Fitting a nanobody to the helical surface of a bAvd-like protein

A site that mixes exposed hydrophobic groups with charged side chains asks two things of a binder: cover the greasy surface closely, and leave the charges with either a partner or access to water. That is the problem on this largely helical face of a bAvd-like domain-containing protein. All structures and binding changes here come from computation, not from experiments.

Target sequence: MENEIPLFGHWYEFVKWLLDKTEKFPRKARFTFSNRIDNLVLDIMEWIVDARYSKKKKESLRRIDLGISRLRIHLRLCHDKRYLDNKGYEFASKQIIEAGKMVGGWRKQQGW

Starting nanobody: QVQLVESGGGLVQAGGSLRLSCAASGYTSSVSAYGWFRQAPGKEREGVAAMFLAPGLTLYADSVKGRFTISRDKGKNTVYLQMDSLKPEDTATYYCAAYNFIGPGKLTVQWGQGTQVTVSS

This is the structural model for those sequences.
Amino acid sequence: MENEIPLFGHWYEFVKWLLDKTEKFPRKARFTFSNRIDNLVLDIMEWIVDARYSKKKKESLRRIDLGISRLRIHLRLCHDKRYLDNKGYEFASKQIIEAGKMVGGWRKQQGW
Amino acid sequence: QVQLVESGGGLVQAGGSLRLSCAASGYTSSVSAYGWFRQAPGKEREGVAAMFLAPGLTLYADSVKGRFTISRDKGKNTVYLQMDSLKPEDTATYYCAAYNFIGPGKLTVQWGQGTQVTVSS
């Protein structure tokens, strides 16, 4: 519970910020980068919710870790394509690192 | 800033019920989530239940699911923890917490003073 509240709150605020960014991507990027990023960050939010159940907790935390790794790749490509400027990319990268630390702490608390 | 005052703790026999209250005052419009935590002697503090005000999500520790219910009276700025089917293992000091998620990477938390719950067999 001590990790769940900060993780959910952090991700919720990050998602709001990121969805605003992907909304402003060029029209040609909407069905590639915007759509994939939006779906992935919303899936991660749902996996954070699912991690509250003991049956789903280990798998959900694993999916969040993998999702964060996939998101990092997508955001790097968005930066390389200049859909995100340096400041936006640095901020997003920091938020992903913070989320990964919270998931890592949660997994360690479980003995994983 | 938010101030939290817990009440409703006491002594109860196993199988009994208690309702804890957490009265919030001050800048309560900034609160994004409330949590209930507990700490038994010699143990680390653990989360019991939480409520996010938007989108209305509730979370429960596995040990209390089906027995405890978090709820809120918006008009009174009060958060409740209904504790049913109490066990001696639920004996602890119970704390209320208020979370403010100001923006990405920004988080503040305020704690109440705690209320003692003792469950006898």

Numbering is sequential along each chain, with no antibody scheme. Initially, the binder's Phe37, Ala50, Phe52, Tyr99 and Phe101 gather around target Ile5, while its CDR2 residues Phe52, Pro55 and Leu57 cover target Phe8. From the framework, Arg45 forms a salt bridge with target Glu2, and Asp62 hydrogen-bonds to target Ser54. Each candidate makes its replacements in the running best nanobody and is compared with it.

With p.Val31Ile/p.Ala54Asp/p.Phe101Tyr/p.Thr108Glu, predicted binding is sharply reduced. Of these binder residues, only Phe101 in CDR3 has substantial contacts beforehand, lying against target Ile5, Pro6, Gly9 and Glu13. The candidate cannot be placed reliably on the target, so the contacts do not reveal the cause.

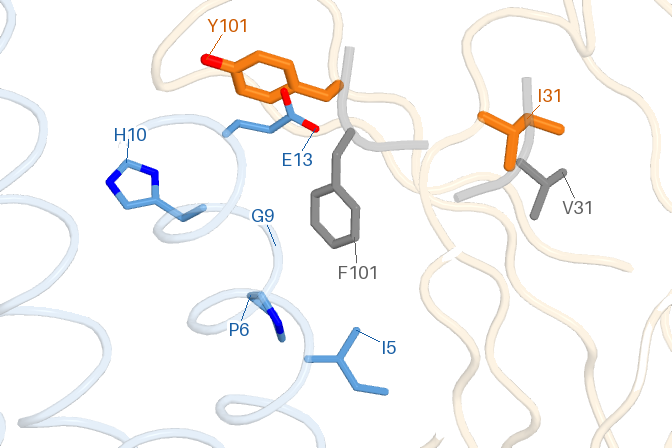
Binder p.Phe101Tyr/p.Val31Ile, with old side chains gray, new ones orange, and target Ile5, Pro6, Gly9 and Glu13 blue. Only one of the repeated predictions is pictured each time, with dashes for its possible hydrogen bonds; the text counts only contacts that most of the models share.

The candidate p.Pro55Val/p.Phe101Tyr/p.Leu107Gln is expected to be a weaker binder. Besides Phe101, it alters the binder's Pro55, which rests on target Phe8, and Leu107, which rests on target Pro6. Its binding geometry is uncertain and no single replacement can be blamed. The starting design remains the running best.

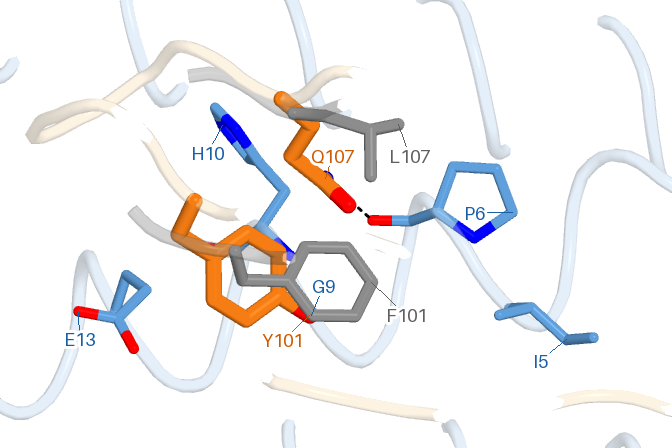
Binder p.Phe101Tyr/p.Leu107Gln beside target Ile5, Pro6, Gly9 and Glu13.

The modelled interaction gets stronger with p.Ser32Phe/p.Pro55Val/p.Leu107Gln/p.Thr108Glu. In CDR1, Phe32 reaches target Gly9, whereas serine had no steady contact; glycine leaves a helix backbone exposed for a ring to lie on. Binder Gln107 stays against target Pro6 and adds a hydrogen bond to its backbone, which leucine's side chain cannot make. Binder Val55 still covers target Phe8, and binder Glu108 finds no lasting partner. Either new contact may help, though CDR2 also shifts around target Arg52 and Tyr53. All four replacements carry forward.

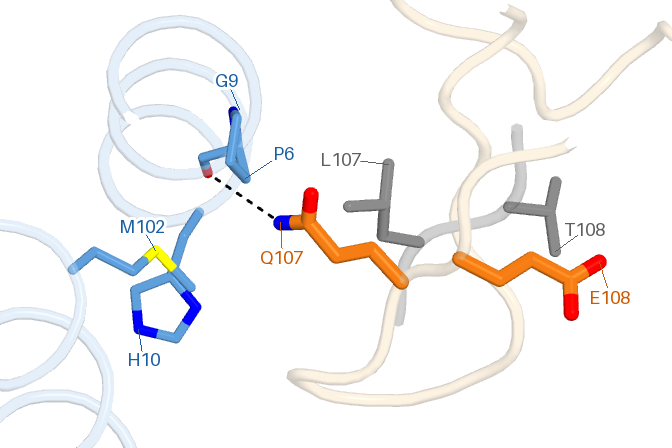
Binder p.Leu107Gln/p.Thr108Glu with target Pro6, Gly9, His10 and Met102.

For p.Ala54Asp/p.Leu59Ile/p.Phe101Tyr, predicted binding is improved. In CDR2, Leu59 meets target Arg52 and Tyr53, while the differently branched Ile59 meets target Met1, Glu4 and Arg52. Binder Tyr101 retains the ring's contacts with target Gly9 and Glu13 and gains a hydrogen bond to the Gly9 backbone, presumably through its hydroxyl. It also appears in both earlier losing candidates, so any benefit may depend on its neighbors. Binder Asp54 loses alanine's slight touch on target Tyr12. This becomes the running best.

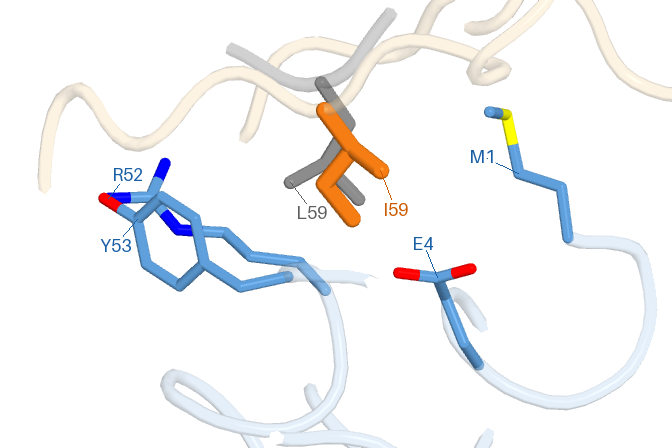
Binder p.Leu59Ile among target Met1, Glu4, Arg52 and Tyr53.

Introducing p.Phe32Ile/p.Phe52Leu/p.Thr58Gln/p.Tyr99Asn makes the modelled interaction much weaker. Three binder rings disappear, from position 32 on target Gly9, position 52 on target Ile5 and Phe8, and position 99 on target Ile5. No dependable complex emerges, but lost hydrophobic cover is a plausible cause.

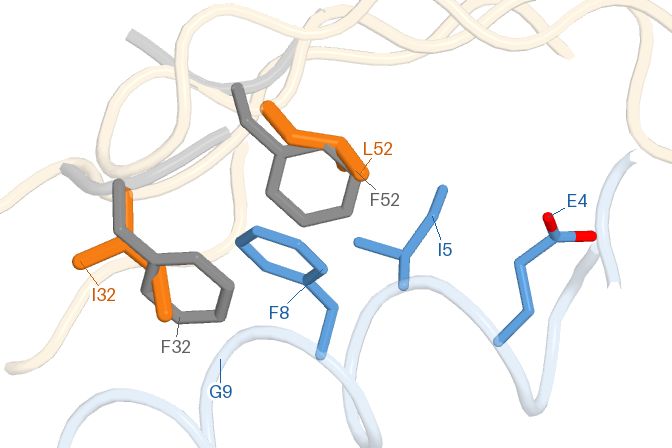
Binder p.Phe52Leu/p.Phe32Ile overlaid on the earlier pose, near target Ile5, Phe8 and Gly9.

A far weaker binder is expected from p.Phe32Glu/p.Phe52Tyr/p.Tyr99Phe. A carboxylate replaces the ring on target Gly9, and the two rings on target Ile5 respectively gain and lose a hydroxyl. Burying unpaired polar groups could be costly, although the new arrangement is unresolved.

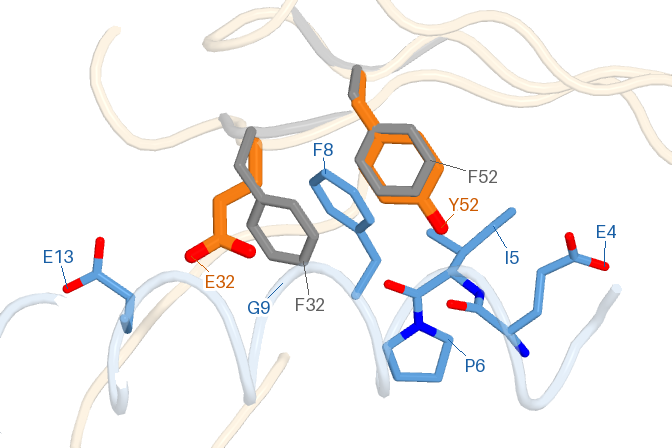
Binder p.Phe52Tyr/p.Phe32Glu overlaid on the earlier pose, near target Ile5, Phe8 and Gly9.

Predicted binding is greatly reduced by p.Leu57Tyr/p.Tyr99Arg/p.Gly105Ala. In the running best, Leu57 and Gly105 only graze the target, while Tyr99 sits against target Ile5. A charge beside that hydrocarbon may be unfavorable, as may extra bulk at the other positions; there is no reliable structure to decide between them.

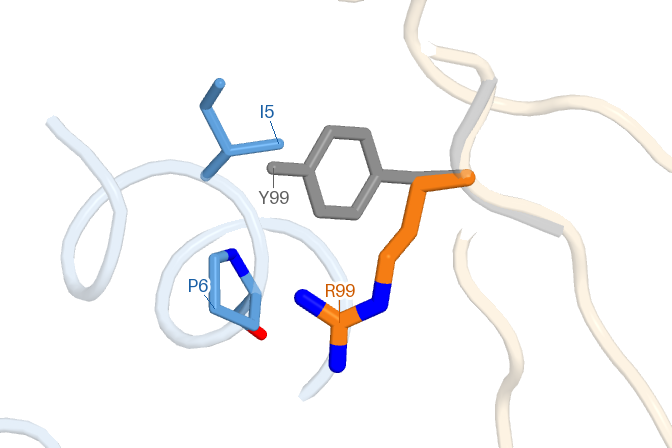
Binder p.Tyr99Arg overlaid on the earlier pose, beside target Ile5 and Pro6.

With p.Phe32Leu/p.Leu57Tyr/p.Thr58Asp/p.Pro104Val, the modelled interaction gets far weaker. The binder gives up its flat ring on target Gly9 and the CDR3 proline that leans on target Phe91. Proline restricts the backbone, so valine might also loosen the loop, but the candidate's placement is too uncertain to tell.

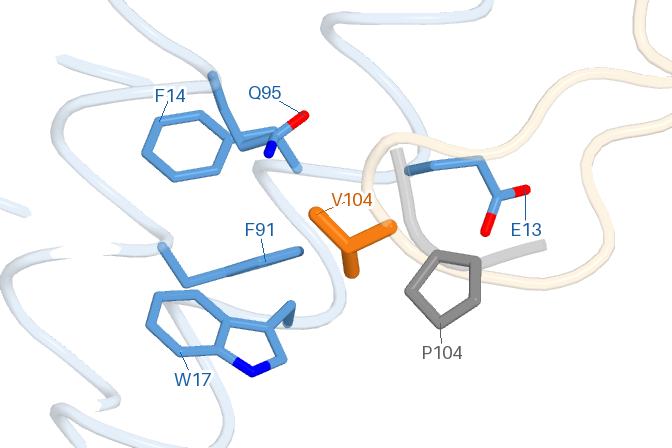
Binder p.Pro104Val with target Glu13, Phe14, Trp17, Phe91 and Gln95.

The combination p.Val55Pro/p.Ile59Leu/p.Tyr101Phe/p.Lys106Gly is expected to be a much weaker binder. Binder Pro55 loses valine's contacts with target Phe8 and Tyr12, binder Leu59 no longer reaches target Met1, and binder Phe101 lacks the hydrogen bond to target Gly9. The new Gly106 merely brushes target Glu13. Although the binder's Phe32 and Pro104 gain contacts, its Phe37 and Ala50 leave target Ile5 and its Arg45 salt bridge breaks, suggesting that the whole nanobody sits differently.

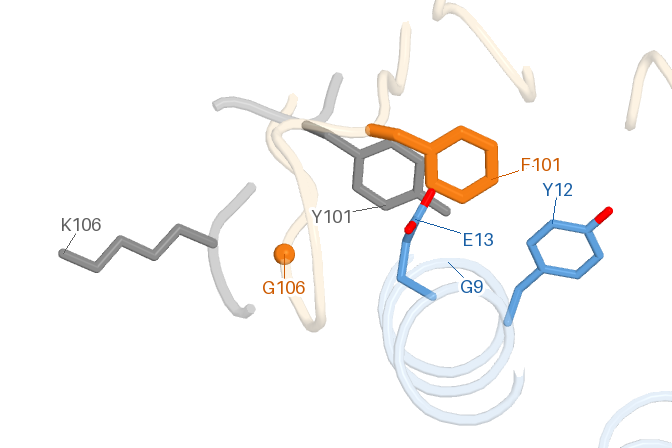
Binder p.Tyr101Phe/p.Lys106Gly with target Gly9, Tyr12 and Glu13.

After p.Phe52Tyr/p.Tyr99Ile/p.Tyr101Lys/p.Gly105Arg, predicted binding is heavily reduced. CDR3 loses its rings on target Ile5 and Gly9 and acquires two positive charges. No clear binding mode results, and any attraction to nearby target Glu13 apparently fails to compensate.

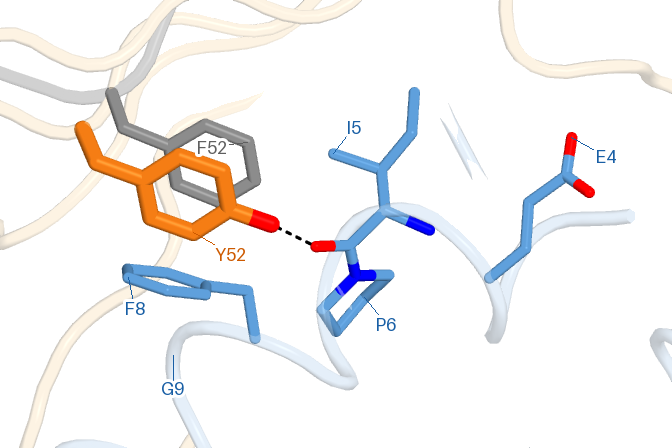
Binder p.Phe52Tyr near target Glu4, Ile5, Phe8 and Gly9.

The candidate p.Phe32Leu/p.Leu57Tyr/p.Ile59Pro/p.Pro104Asn is expected to be a far weaker binder. It removes the ring on target Gly9, the isoleucine spanning target Met1, Glu4 and Arg52, and the proline on target Phe91. The new proline, lacking a backbone NH, might also distort CDR2, though no trustworthy complex is available to check.

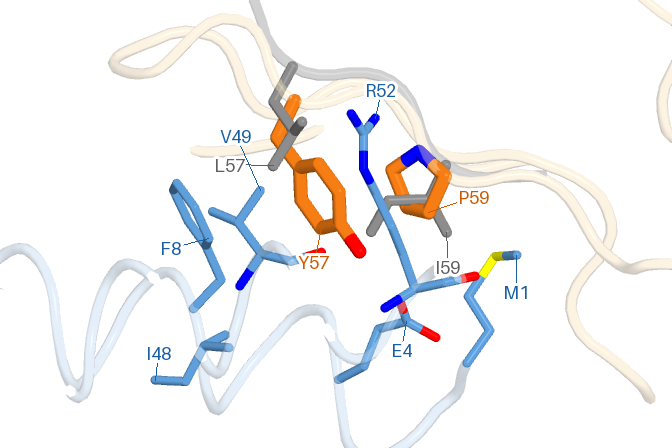
Binder p.Ile59Pro/p.Leu57Tyr overlaid on the earlier pose, near target Met1, Glu4, Phe8 and Arg52.

The modelled interaction gets much weaker with p.Phe52Met/p.Leu57Gly/p.Thr58Glu/p.Tyr101Met. Binder Met52 still reaches target Ile5 and Phe8, and now target Arg52, while binder Met101 covers target Gly9 and Glu13 without the hydrogen bond. The new Gly57 only skims target Tyr53, binder Glu58 has no steady partner, and framework Phe37 leaves target Ile5. Flexible methionines may touch the same residues as rigid rings yet hold them less well.

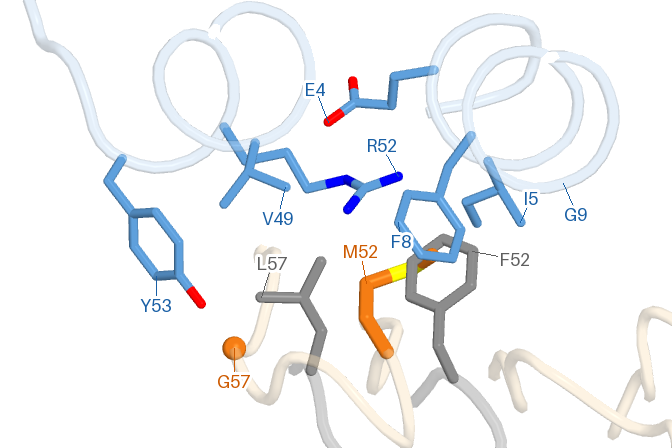
Binder p.Phe52Met/p.Leu57Gly with target Ile5, Phe8, Arg52 and Tyr53.

For p.Leu57Asn/p.Tyr99Asn/p.Tyr101Ser/p.Gln107Arg, predicted binding is steeply reduced. Small polar groups replace the CDR3 rings on target Ile5, Gly9 and Glu13, and arginine displaces the glutamine that hydrogen-bonds to target Pro6. The nanobody finds no convincing position, perhaps because too little nonpolar surface remains against the helix.

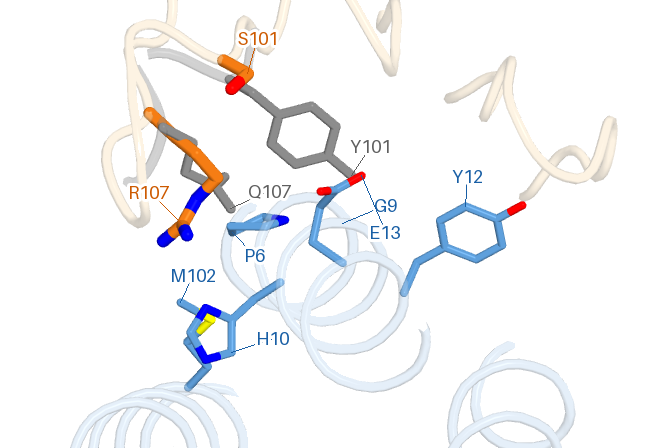
Binder p.Gln107Arg/p.Tyr101Ser overlaid on the earlier pose, near target Pro6, Gly9, His10 and Glu13.

A much weaker binder is expected with p.Phe32Tyr/p.Phe52Pro/p.Leu57Phe/p.Tyr101Trp. Both binder rings over target Gly9 grow, while the one bridging target Ile5 and Phe8 becomes proline. Crowding, lost cover or a strained CDR2 could each be responsible, and the geometry is too doubtful to separate them.

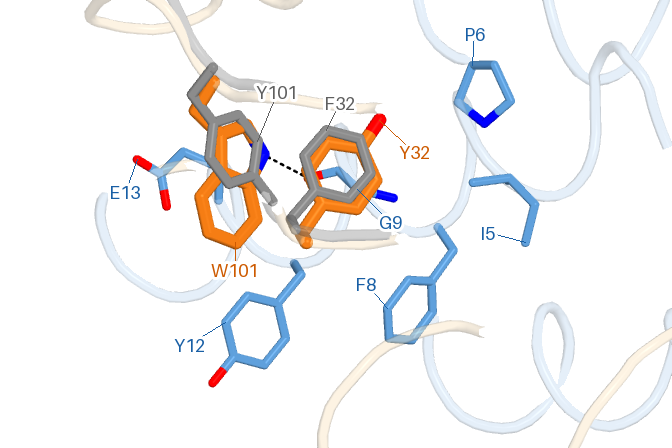
Binder p.Tyr101Trp/p.Phe32Tyr beside target Ile5, Phe8, Gly9 and Glu13.

With p.Val31Ile/p.Tyr34Met/p.Asn100Leu/p.Val109Ser, the modelled interaction gets stronger. None of these binder positions touches the target consistently, before or after, so direct contacts do not explain the gain. They lie close in sequence to binder Phe32, Tyr99, Tyr101 and Gln107 and might adjust how the loops present them. This becomes the running best.

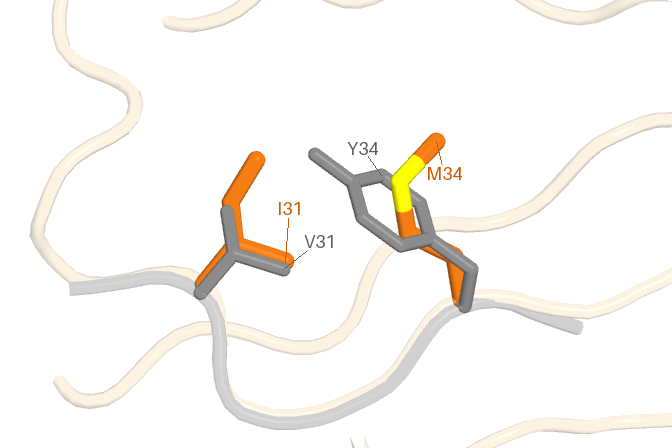
Binder p.Val31Ile/p.Tyr34Met, with no target residue near enough to draw.

Predicted binding is severely reduced by p.Phe32Asp/p.Phe52Leu/p.Ile59Pro/p.Tyr99Ile. Binder Phe32, which now covers target Ile5 as well as Gly9, becomes a short acid, two other rings on Ile5 become aliphatic, and proline enters CDR2. The complex is poorly defined, but dismantling the aromatic cluster is a plausible reason.

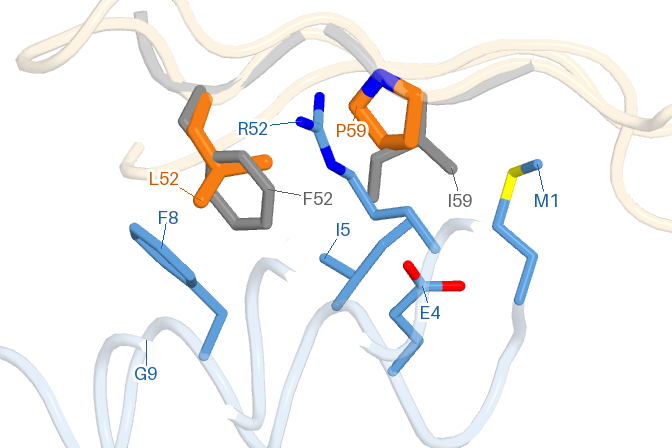
Binder p.Ile59Pro/p.Phe52Leu overlaid on the earlier pose, near target Met1, Glu4, Ile5, Phe8 and Arg52.

The overall best is the p.Val31Ile/p.Tyr34Met/p.Asn100Leu/p.Val109Ser candidate, which also inherits p.Ser32Phe/p.Pro55Val/p.Leu107Gln/p.Thr108Glu and p.Ala54Asp/p.Leu59Ile/p.Phe101Tyr. It is expected to be a much stronger binder than the starting design, although confidence in its predicted interface is only moderate.

Final nanobody: QVQLVESGGGLVQAGGSLRLSCAASGYTSSIFAMGWFRQAPGKEREGVAAMFLDVGLTIYADSVKGRFTISRDKGKNTVYLQMDSLKPEDTATYYCAAYLYIGPGKQESQWGQGTQVTVSS

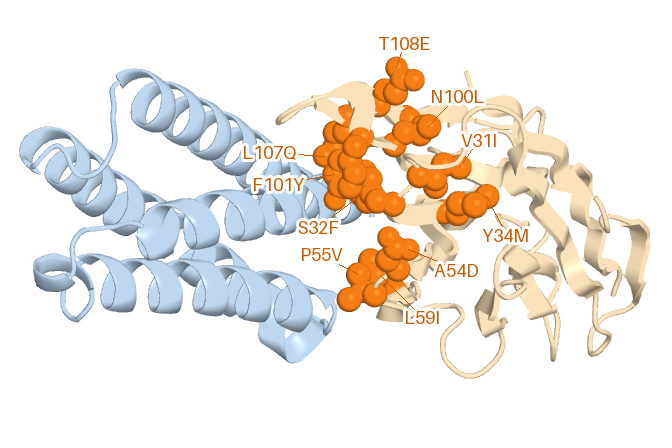
The whole final complex, with the target pale blue, the binder pale orange, and side chains that differ from the start as orange spheres.

Because replacements always come in groups, the preference at any one position is an inference. The predictions favor aromatic cover over the target's first helix: binder Phe32 on target Ile5 and Gly9, binder Phe52 on target Ile5 and Phe8, and binder Tyr99 on target Ile5. They also favor side chains that both pack and hydrogen-bond to that helix's backbone, as binder Tyr101 does at target Gly9 and binder Gln107 at target Pro6. In CDR2, branched hydrocarbons suit the site, with Val55 and Leu57 on target Phe8 and Ile59 reaching target Met1, Glu4 and Arg52. The best model also keeps the polar framework links from Arg45 to target Glu2 and from Asp62 to target Ser54. The predictions disfavor combinations that shrink, enlarge or charge the binder's central rings, put proline at binder position 52 or 59, or add aromatic bulk at binder position 57.